Target, a ClpX-type ZB domain-containing protein from Alphaproteobacteria (possibly one domain of it): MHLAHKVNAHISRRRPHTICDACIAKALDIRHQQANRVTMALETTSDFDRGHGICQDCGKEQKVIRRA

Starting binder, a nanobody: QVQLQESGGGLVQAGGSLRLSCAASGTFFIIAATGWYRQAPGKEREFVAAIYSDGSTNYADSVKGRFTISRDNAKNTVYLQMNSLKPEDTAVYYCAVEELNSRGKLSLVYWGQGTQVTVSS

Computed backbone of the complex, before any changes:
Amino acid sequence: MHLAHKVNAHISRRRPHTICDACIAKALDIRHQQANRVTMALETTSDFDRGHGICQDCGKEQKVIRRA
Amino acid sequence: QVQLQESGGGLVQAGGSLRLSCAASGTFFIIAATGWYRQAPGKEREFVAAIYSDGSTNYADSVKGRFTISRDNAKNTVYLQMNSLKPEDTAVYYCAVEELNSRGKLSLVYWGQGTQVTVSS
């Protein structure tokens, strides 16, 4: 339904795996900026942890997000 | 200071098996995950497998059913058992640790230097 809900659900069902904005965008067939906007919003909540890590889709060390 | 040392790589025939080890030395605050990543010549590094603090595991689709990640906490070592190896598995394999800080948030990443796995046809 709502884009933020789709991004939230994608990250949450993979708990506690980490994923970067680019791989979220690819998985959901959305623009990178759309994924980034949502992950930045999720970062402000206590349920999500956005920081420096390794993306467990592409393997690159970068900014990633996980459901804590 | 934390250091990771991979071992167990080598040359093996297709269909064969290898067991990689990742031994950690030094002090981690909290380990979120230990994982294996690989990089073939001319390609970007890709995720292979990870084991998390709760013991759960995750595998890339390309290795599911053939590779198994496990952990020996007493030896501070993580293993990757690689069975039914294919030439496409040829790569340098790296282990990495994701550490959490005291607030339970993503903090630091540590990488090993890599071990070569070569699978001949």

Residues are numbered sequentially along each chain, not by an antibody scheme. Nothing here is measured in a lab: every structure and outcome is a computed prediction.

The site combines the target's strands, including Asp49 to Ile54, with loops carrying Pro16, His17, Thr18 and Gln56. The binder's CDR3 covers the strands, with Leu106 against target Thr18, Asp49, Gly51 and Arg66. Binder Glu98 and Val109, along with framework Tyr37 and Trp111, surround target Ile54. In CDR2, Tyr52 and Asn58 meet the target's loops. Each design is compared with the reference, the best design so far, which is initially the starting nanobody.

## Design 1

Applied to the reference, Phe29→Gly/Thr57→Tyr/Leu106→Phe is predicted to be roughly binding-neutral. Binder position 29 has no steady target contact either way, and position 57 loses only a glancing touch on target His17. Phe106 rests on the same residues as leucine, but its backbone hydrogen bond moves from target Asp49 to His52. Binder Asp54 gains a salt bridge to target Arg15, while binder Gly104 and Lys105 lose their contacts with target Arg66 and Asp49. Gains and losses may cancel, and the reference stays.

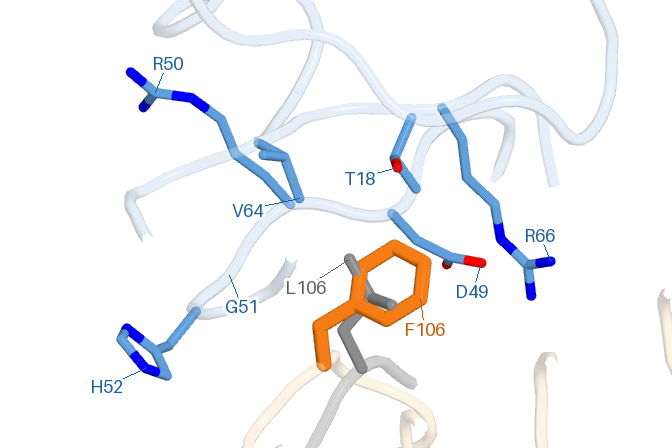
Leu106→Phe near target Thr18, Asp49, Gly51, His52 and Arg66, with the old side chain gray, the new one orange and target residues blue. The close-ups each come from a single predicted structure, whose polar contacts are dashed; the discussion ignores those that don't recur across predictions.

## Design 2

For binding to the target, Asn58→Tyr is predicted to be detrimental. This CDR2 asparagine lies against target His17 and hydrogen-bonds to it. Tyrosine keeps the packing, adds target Pro16 and bonds to the backbone of target Arg15 instead. The extra reach does not pay, perhaps because a short polar side chain suits this loop better. Asn58 is kept.

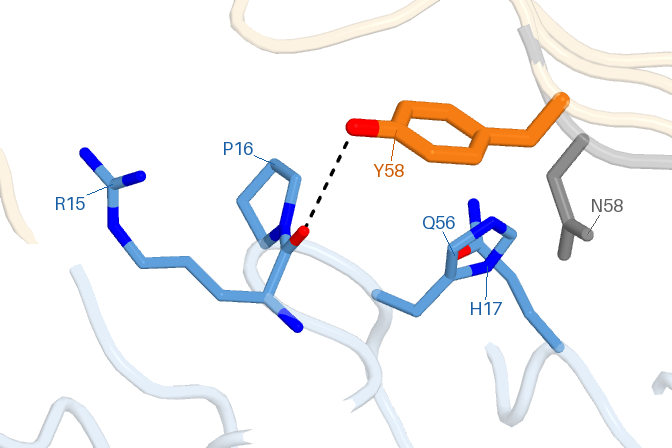
Asn58→Tyr beside target Arg15, Pro16, His17 and Gln56.

## Design 3

Tyr52→Thr/Val109→Ile has a favorable predicted effect on binding. In CDR2, Thr52 still touches target Pro16 and His17 but gives up tyrosine's packing and hydrogen bond with target Gln56. Binder Ala50 now meets Gln56, binder Phe47 reaches target Asp57, and binder Ser56 replaces Asn58 as the hydrogen-bond partner of target His17. In CDR3, Ile109 covers target Gly53, Ile54 and Glu61 just as valine does. Removing the ring may let CDR2 settle closer, though this pair alone cannot assign credit. Both mutations enter the reference.

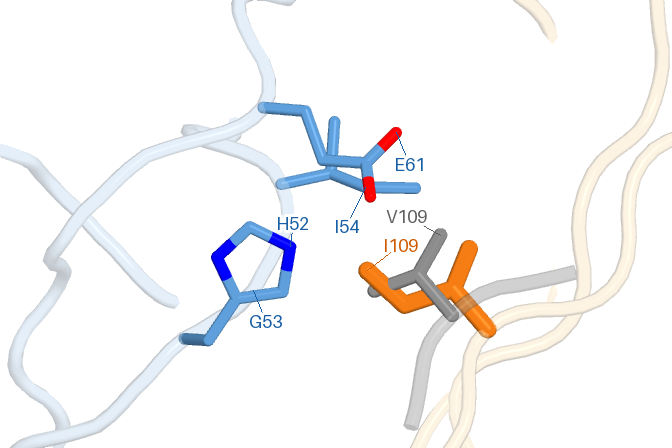
Val109→Ile beside target His52, Gly53, Ile54 and Glu61.

## Design 4

When Ser56→Arg/Leu106→Val is introduced into the reference, predicted binding is greatly weakened. No reliable pose emerges, so only the old contacts can guide us. Binder Ser56 hydrogen-bonds to target His17, and Leu106 spans target Thr18, Asp49, Gly51 and Arg66. Valine may be too short to cover that patch, but the two effects cannot be separated. Neither mutation is kept.

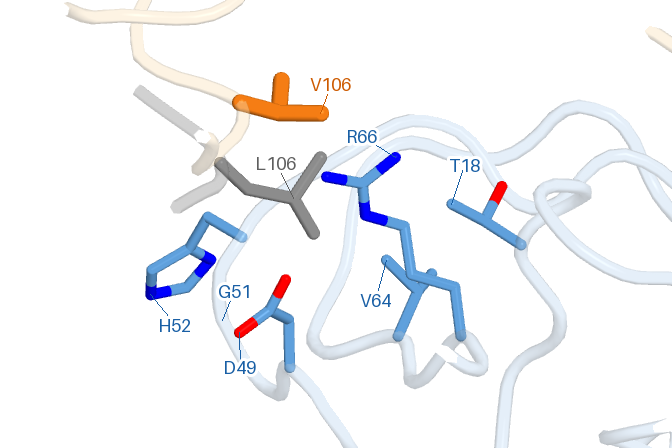
Leu106→Val near target Thr18, Asp49, Gly51 and Arg66.

## Design 5

If the binder takes on Ser107→Gly/Ile109→Leu, its engagement with the target will likely be severely impaired. Ser107 only grazes target His52, while Ile109 lies on target Gly53, Ile54 and Glu61. The new complex cannot be placed with confidence. Glycine could loosen CDR3, and leucine lacks the branch near the backbone that valine and isoleucine share, so either could be at fault. The reference stands.

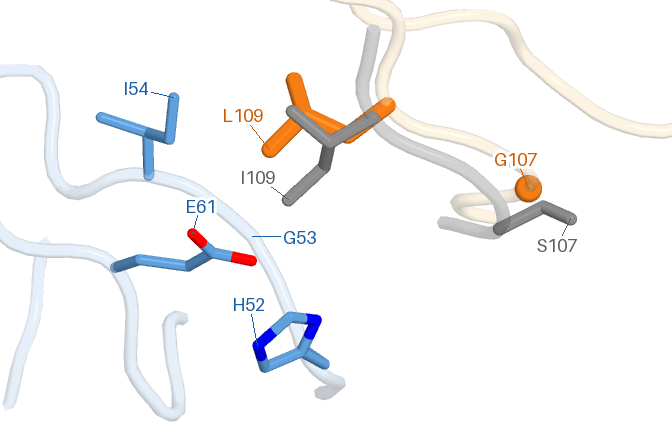
Ser107→Gly/Ile109→Leu beside target His52, Gly53, Ile54 and Glu61.

## Design 6

The model suggests that Ser56→Thr/Leu106→Tyr leaves affinity far lower than before. The mutations alter the binder's hydrogen-bond partner for target His17 and its cover for target Thr18, Asp49, Gly51 and Arg66, and the resulting pose is uncertain. Since phenylalanine is accommodated at 106 in design 1, ring size alone is a poor explanation. Tyrosine's hydroxyl or threonine's extra methyl may fit badly. Both are dropped.

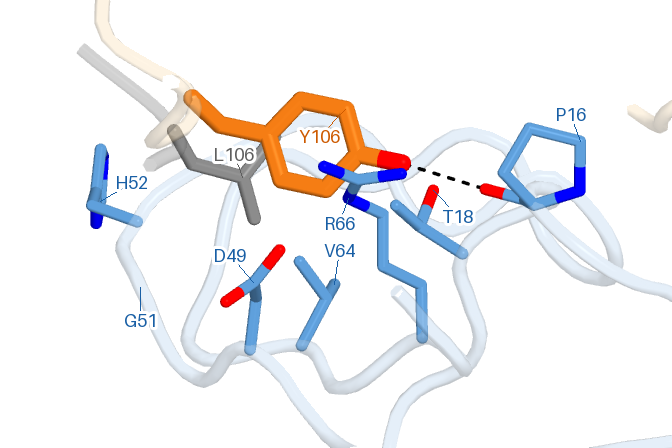
Leu106→Tyr near target Thr18, Asp49, Gly51, His52 and Arg66.

## Design 7

Applied to the reference, Thr52→Phe is predicted to disfavor binding. The ring keeps threonine's contacts with target Pro16 and His17 and adds Gln56. However, three binder contacts gained in design 3 disappear: Phe47 with target Asp57, Ala50 with target Gln56, and Ser56 with target His17. A bulky residue here seems to gain contact at its neighbors' expense. Thr52 stays.

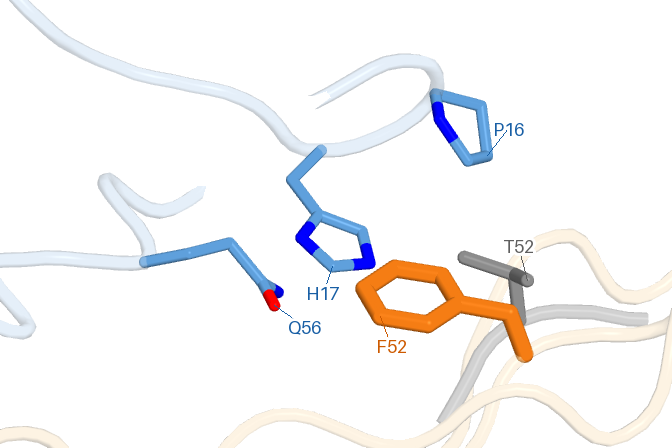
Thr52→Phe against target Pro16, His17 and Gln56.

## Design 8

For binding to the target, Thr52→Tyr is predicted to be strongly detrimental. The restored tyrosine lies on target Pro16, His17 and Gln56 and hydrogen-bonds to the last two, while binder Ile109 picks up target His52. Yet the same neighboring contacts vanish as with phenylalanine. Both rings therefore do worse than threonine, although the contacts do not explain why tyrosine costs more. Thr52 is again retained.

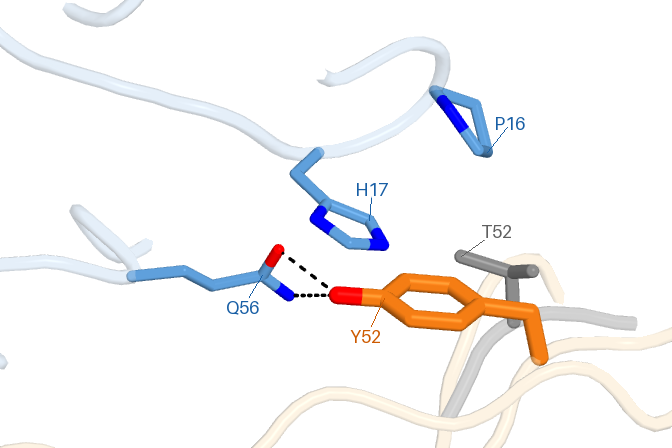
Thr52→Tyr against target Pro16, His17 and Gln56.

## Design 9

Ala50→Phe/Ser56→Tyr/Leu100→Glu has a strongly unfavorable predicted effect on binding, and no dependable pose results. In the reference, binder Ala50 touches target Gln56, binder Ser56 bonds to target His17, and CDR3 Leu100 brushes target Asp49 and Arg66. Two new rings could crowd CDR2, and glutamate could be repelled by Asp49. No single cause can be picked out, and none of the three is kept.

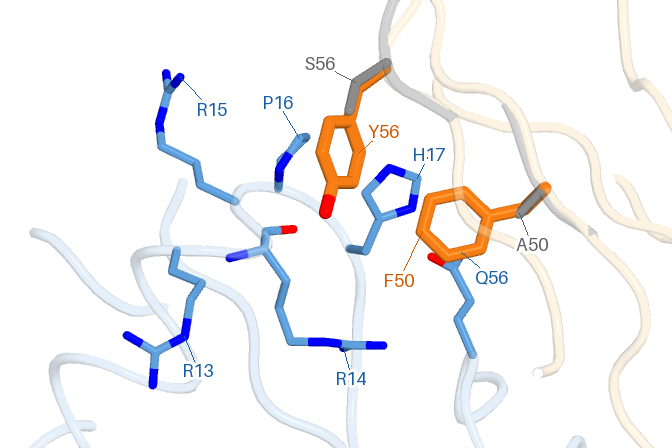
Ala50→Phe/Ser56→Tyr laid onto the earlier design's pose, near target Arg15, Pro16, His17 and Gln56.

## Design 10

When Ala96→Ser/Glu98→Asp/Lys105→Phe is introduced into the reference, predicted binding is sharply weakened. In the reference's CDR3, Ala96 skims target Ile54, Glu98 rests on it, and Lys105 lies against target Asp49. Serine adds polarity beside a hydrophobic residue, aspartate shortens the reach, and phenylalanine removes a positive charge near an acid. Without a trustworthy pose these remain guesses, and the reference is unchanged.

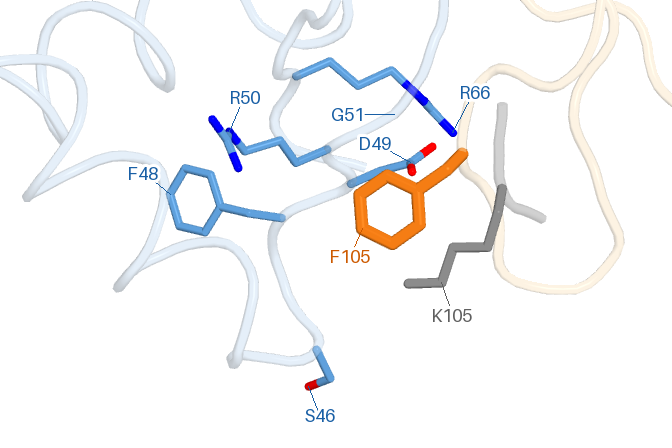
Lys105→Phe laid onto the earlier design's pose, near target Phe48, Asp49, Arg50 and Arg66.

## Design 11

If the binder takes on Ile109→Val, its engagement with the target will likely be enhanced. Valine keeps target Gly53, Ile54 and Glu61 and adds His52, while binder Glu98 gains target Gly53. Binder Asn58 exchanges its bond to the backbone of target Gln56 for another to the same residue. Binder Phe47 loses target Asp57, and Leu106 loses target Thr18. One methyl fewer may let CDR3 lie closer to the strand.

This becomes the reference. It differs from the start only by Tyr52→Thr, so threonine accounts for the gain so far.

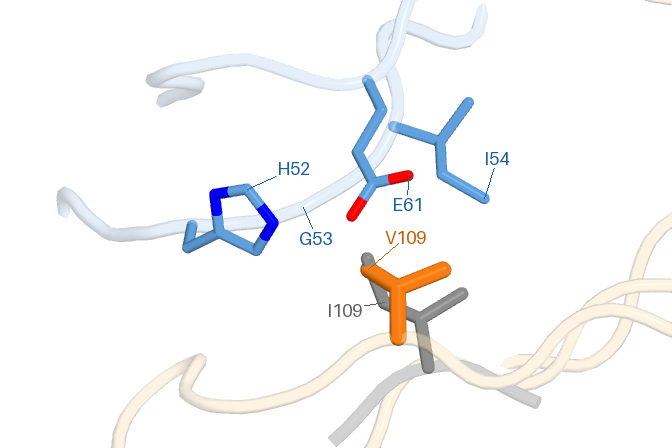
Ile109→Val beside target His52, Gly53, Ile54 and Glu61.

## Design 12

The model suggests that Ala96→Ser/Gly104→Ala leaves affinity much lower than before, with no well-defined pose. Binder Gly104 makes a backbone hydrogen bond to target Arg66, and even a methyl group might disturb a loop shape that relies on glycine. But Ser96, at a position bordering target Ile54, also appears in design 10 and is an equally plausible cause. Neither is carried forward.

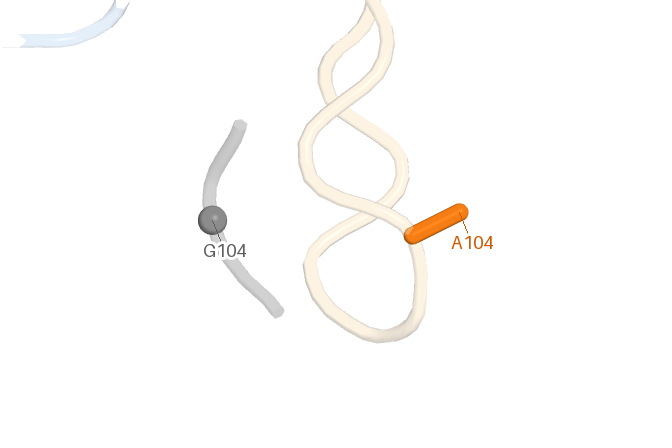
Gly104→Ala laid onto the earlier design's pose, with no target residue close enough to be drawn.

## Design 13

Applied to the reference, Ala33→Leu/Thr52→Ser/Asn58→Gly is predicted to disfavor binding. In CDR1, Leu33 goes from no steady contact to light touches on target Pro16, Thr18, Gln56 and Arg66. Ser52 keeps target Pro16. Gly58 bonds to target His17 through its backbone but loses asparagine's packing there and its bond to target Gln56.

Elsewhere, binder Asp54, Ser56 and Leu100 gain target Arg15, Pro16 and Asp49, respectively, while binder Tyr37, Ser56 and Lys105 lose target Gly59, His17 and Asp49. Losing the asparagine may matter, as in design 2, but it is not isolated here. The reference stays.

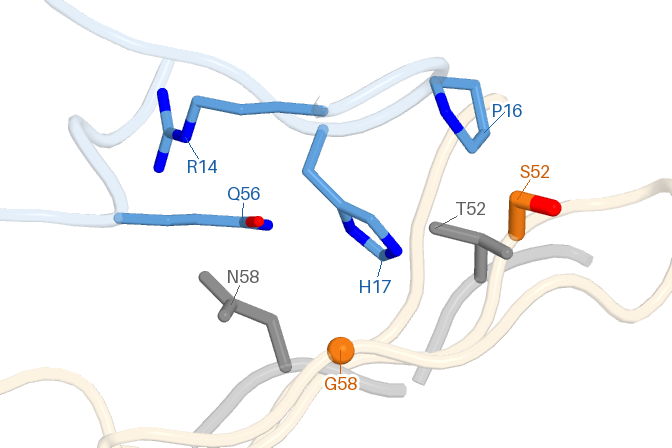
Thr52→Ser/Asn58→Gly beside target Pro16, His17 and Gln56.

## Design 14

For binding to the target, Gly104→Tyr/Leu106→Tyr is predicted to be highly detrimental. These CDR3 positions supply backbone hydrogen bonds to target Arg66 and Asp49, and Leu106 also covers Asp49, Gly51 and Arg66. No convincing pose remains. The result echoes both the loss of Gly104 in design 12 and the arrival of Tyr106 in design 6, without distinguishing them. Both are discarded.

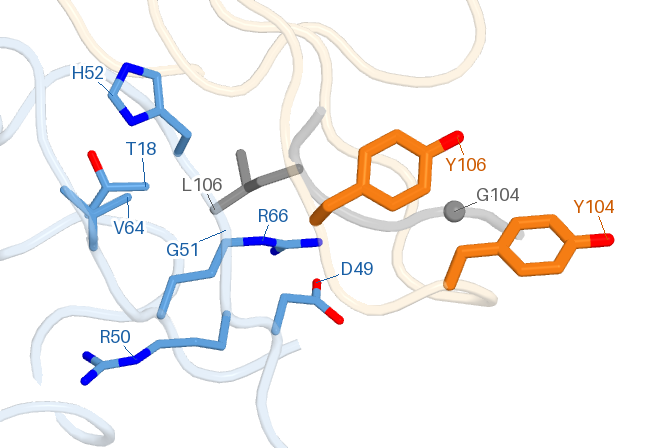
Gly104→Tyr/Leu106→Tyr near target Thr18, Asp49, Gly51 and Arg66.

## Design 15

Phe29→Gly/Ser56→Arg/Leu106→Phe has a favorable predicted effect on binding. The pose shifts, and Phe106 adds target Thr18, Arg50, His52 and Val64 to leucine's Asp49, Gly51 and Arg66. Its backbone now bonds to those of target Arg50 and His52 instead of to Asp49, much as neighboring strands pair. Binder Arg56 trades serine's bond to target His17 for packing on target Arg15, despite their like charges. Gly29 makes no steady contact.

Binder Lys105 leaves target Asp49 for a salt bridge with Glu43 in a target helix, and binder Asn58 moves from target His17 to Pro16. Framework Arg45 bonds to the backbone of target Gly59, which binder Tyr37 leaves.

The flat ring spreading over the strand is an attractive explanation. However, Gly29 and Phe106 bring no gain in design 1, alongside Tyr52 and Tyr57, so context appears to matter. All three mutations join the reference.

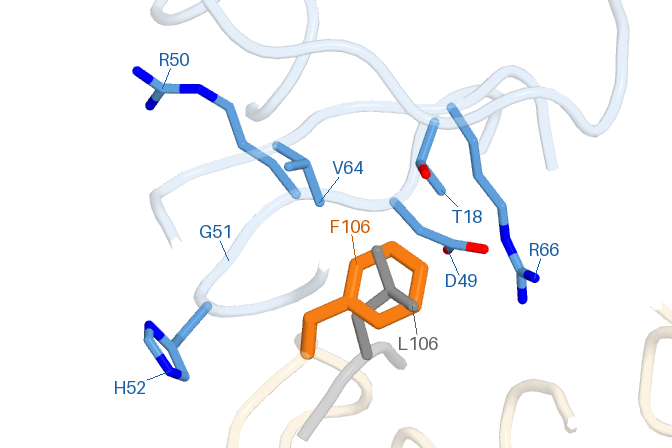
Leu106→Phe among target Thr18, Asp49, Arg50, Gly51, His52, Val64 and Arg66.

## Design 16

When Asn58→Thr/Ala96→Thr is introduced into the reference, predicted binding is greatly weakened, and the pose becomes unreliable. Binder Asn58 touches target Pro16 and bonds to target Gln56, which threonine may be too short to reach. Thr96 adds bulk and polarity where alanine just meets target Ile54. Either could be responsible, and neither is kept.

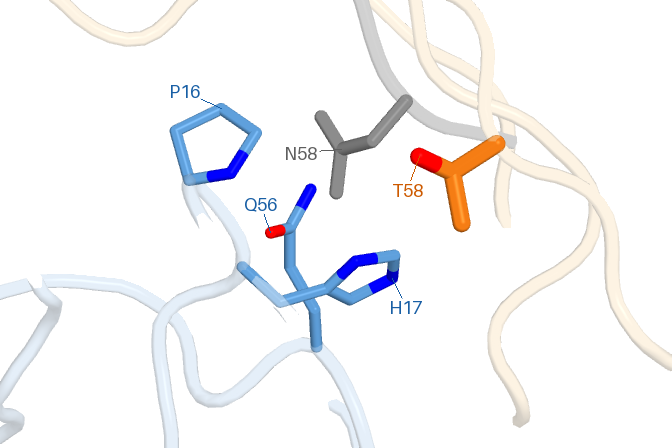
Asn58→Thr beside target Pro16, His17 and Gln56.

## The final design

The best overall is design 15, which carries Phe29→Gly/Tyr52→Thr/Ser56→Arg/Leu106→Phe. Its modelled interface is confident, and it is predicted to bind far better than the start.

Final sequence: QVQLQESGGGLVQAGGSLRLSCAASGTFGIIAATGWYRQAPGKEREFVAAITSDGRTNYADSVKGRFTISRDNAKNTVYLQMNSLKPEDTAVYYCAVEELNSRGKFSLVYWGQGTQVTVSS

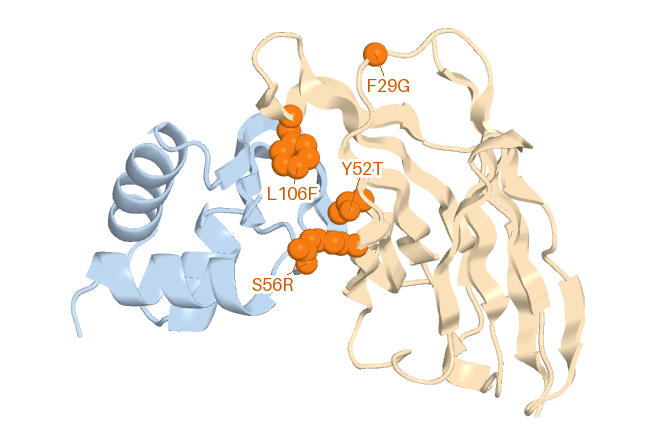
The whole final complex, with the target pale blue, the binder pale orange and side chains that differ from the start as orange spheres.

## What this target wants

Along the target's Asp49 to His52 strand, the predictions favor a sizeable nonpolar side chain at binder position 106, with its backbone free to hydrogen-bond. Phenylalanine serves in the best design, where neighboring Lys105 supplies a positive charge for target Glu43. Around target Ile54, they favor compact Val109 over isoleucine, supported by binder Tyr37, Glu98 and Trp111. Glu98 also bonds to the backbone of Ile54, and Trp111 to target Glu61.

At the target's Pro16 and Gln56 loops, the predictions favor small Thr52 and short, polar Asn58 in the binder. Binder Arg56 is accommodated beside target Arg15, but its own contribution is unknown.

The clearest things to avoid are aromatic rings at binder position 52 and tyrosine at 58, each tested alone. Valine or tyrosine at 106, leucine at 109, and replacements of Ala96 or Gly104 also call for caution: they appear only in designs predicted to bind far worse, though always alongside other mutations.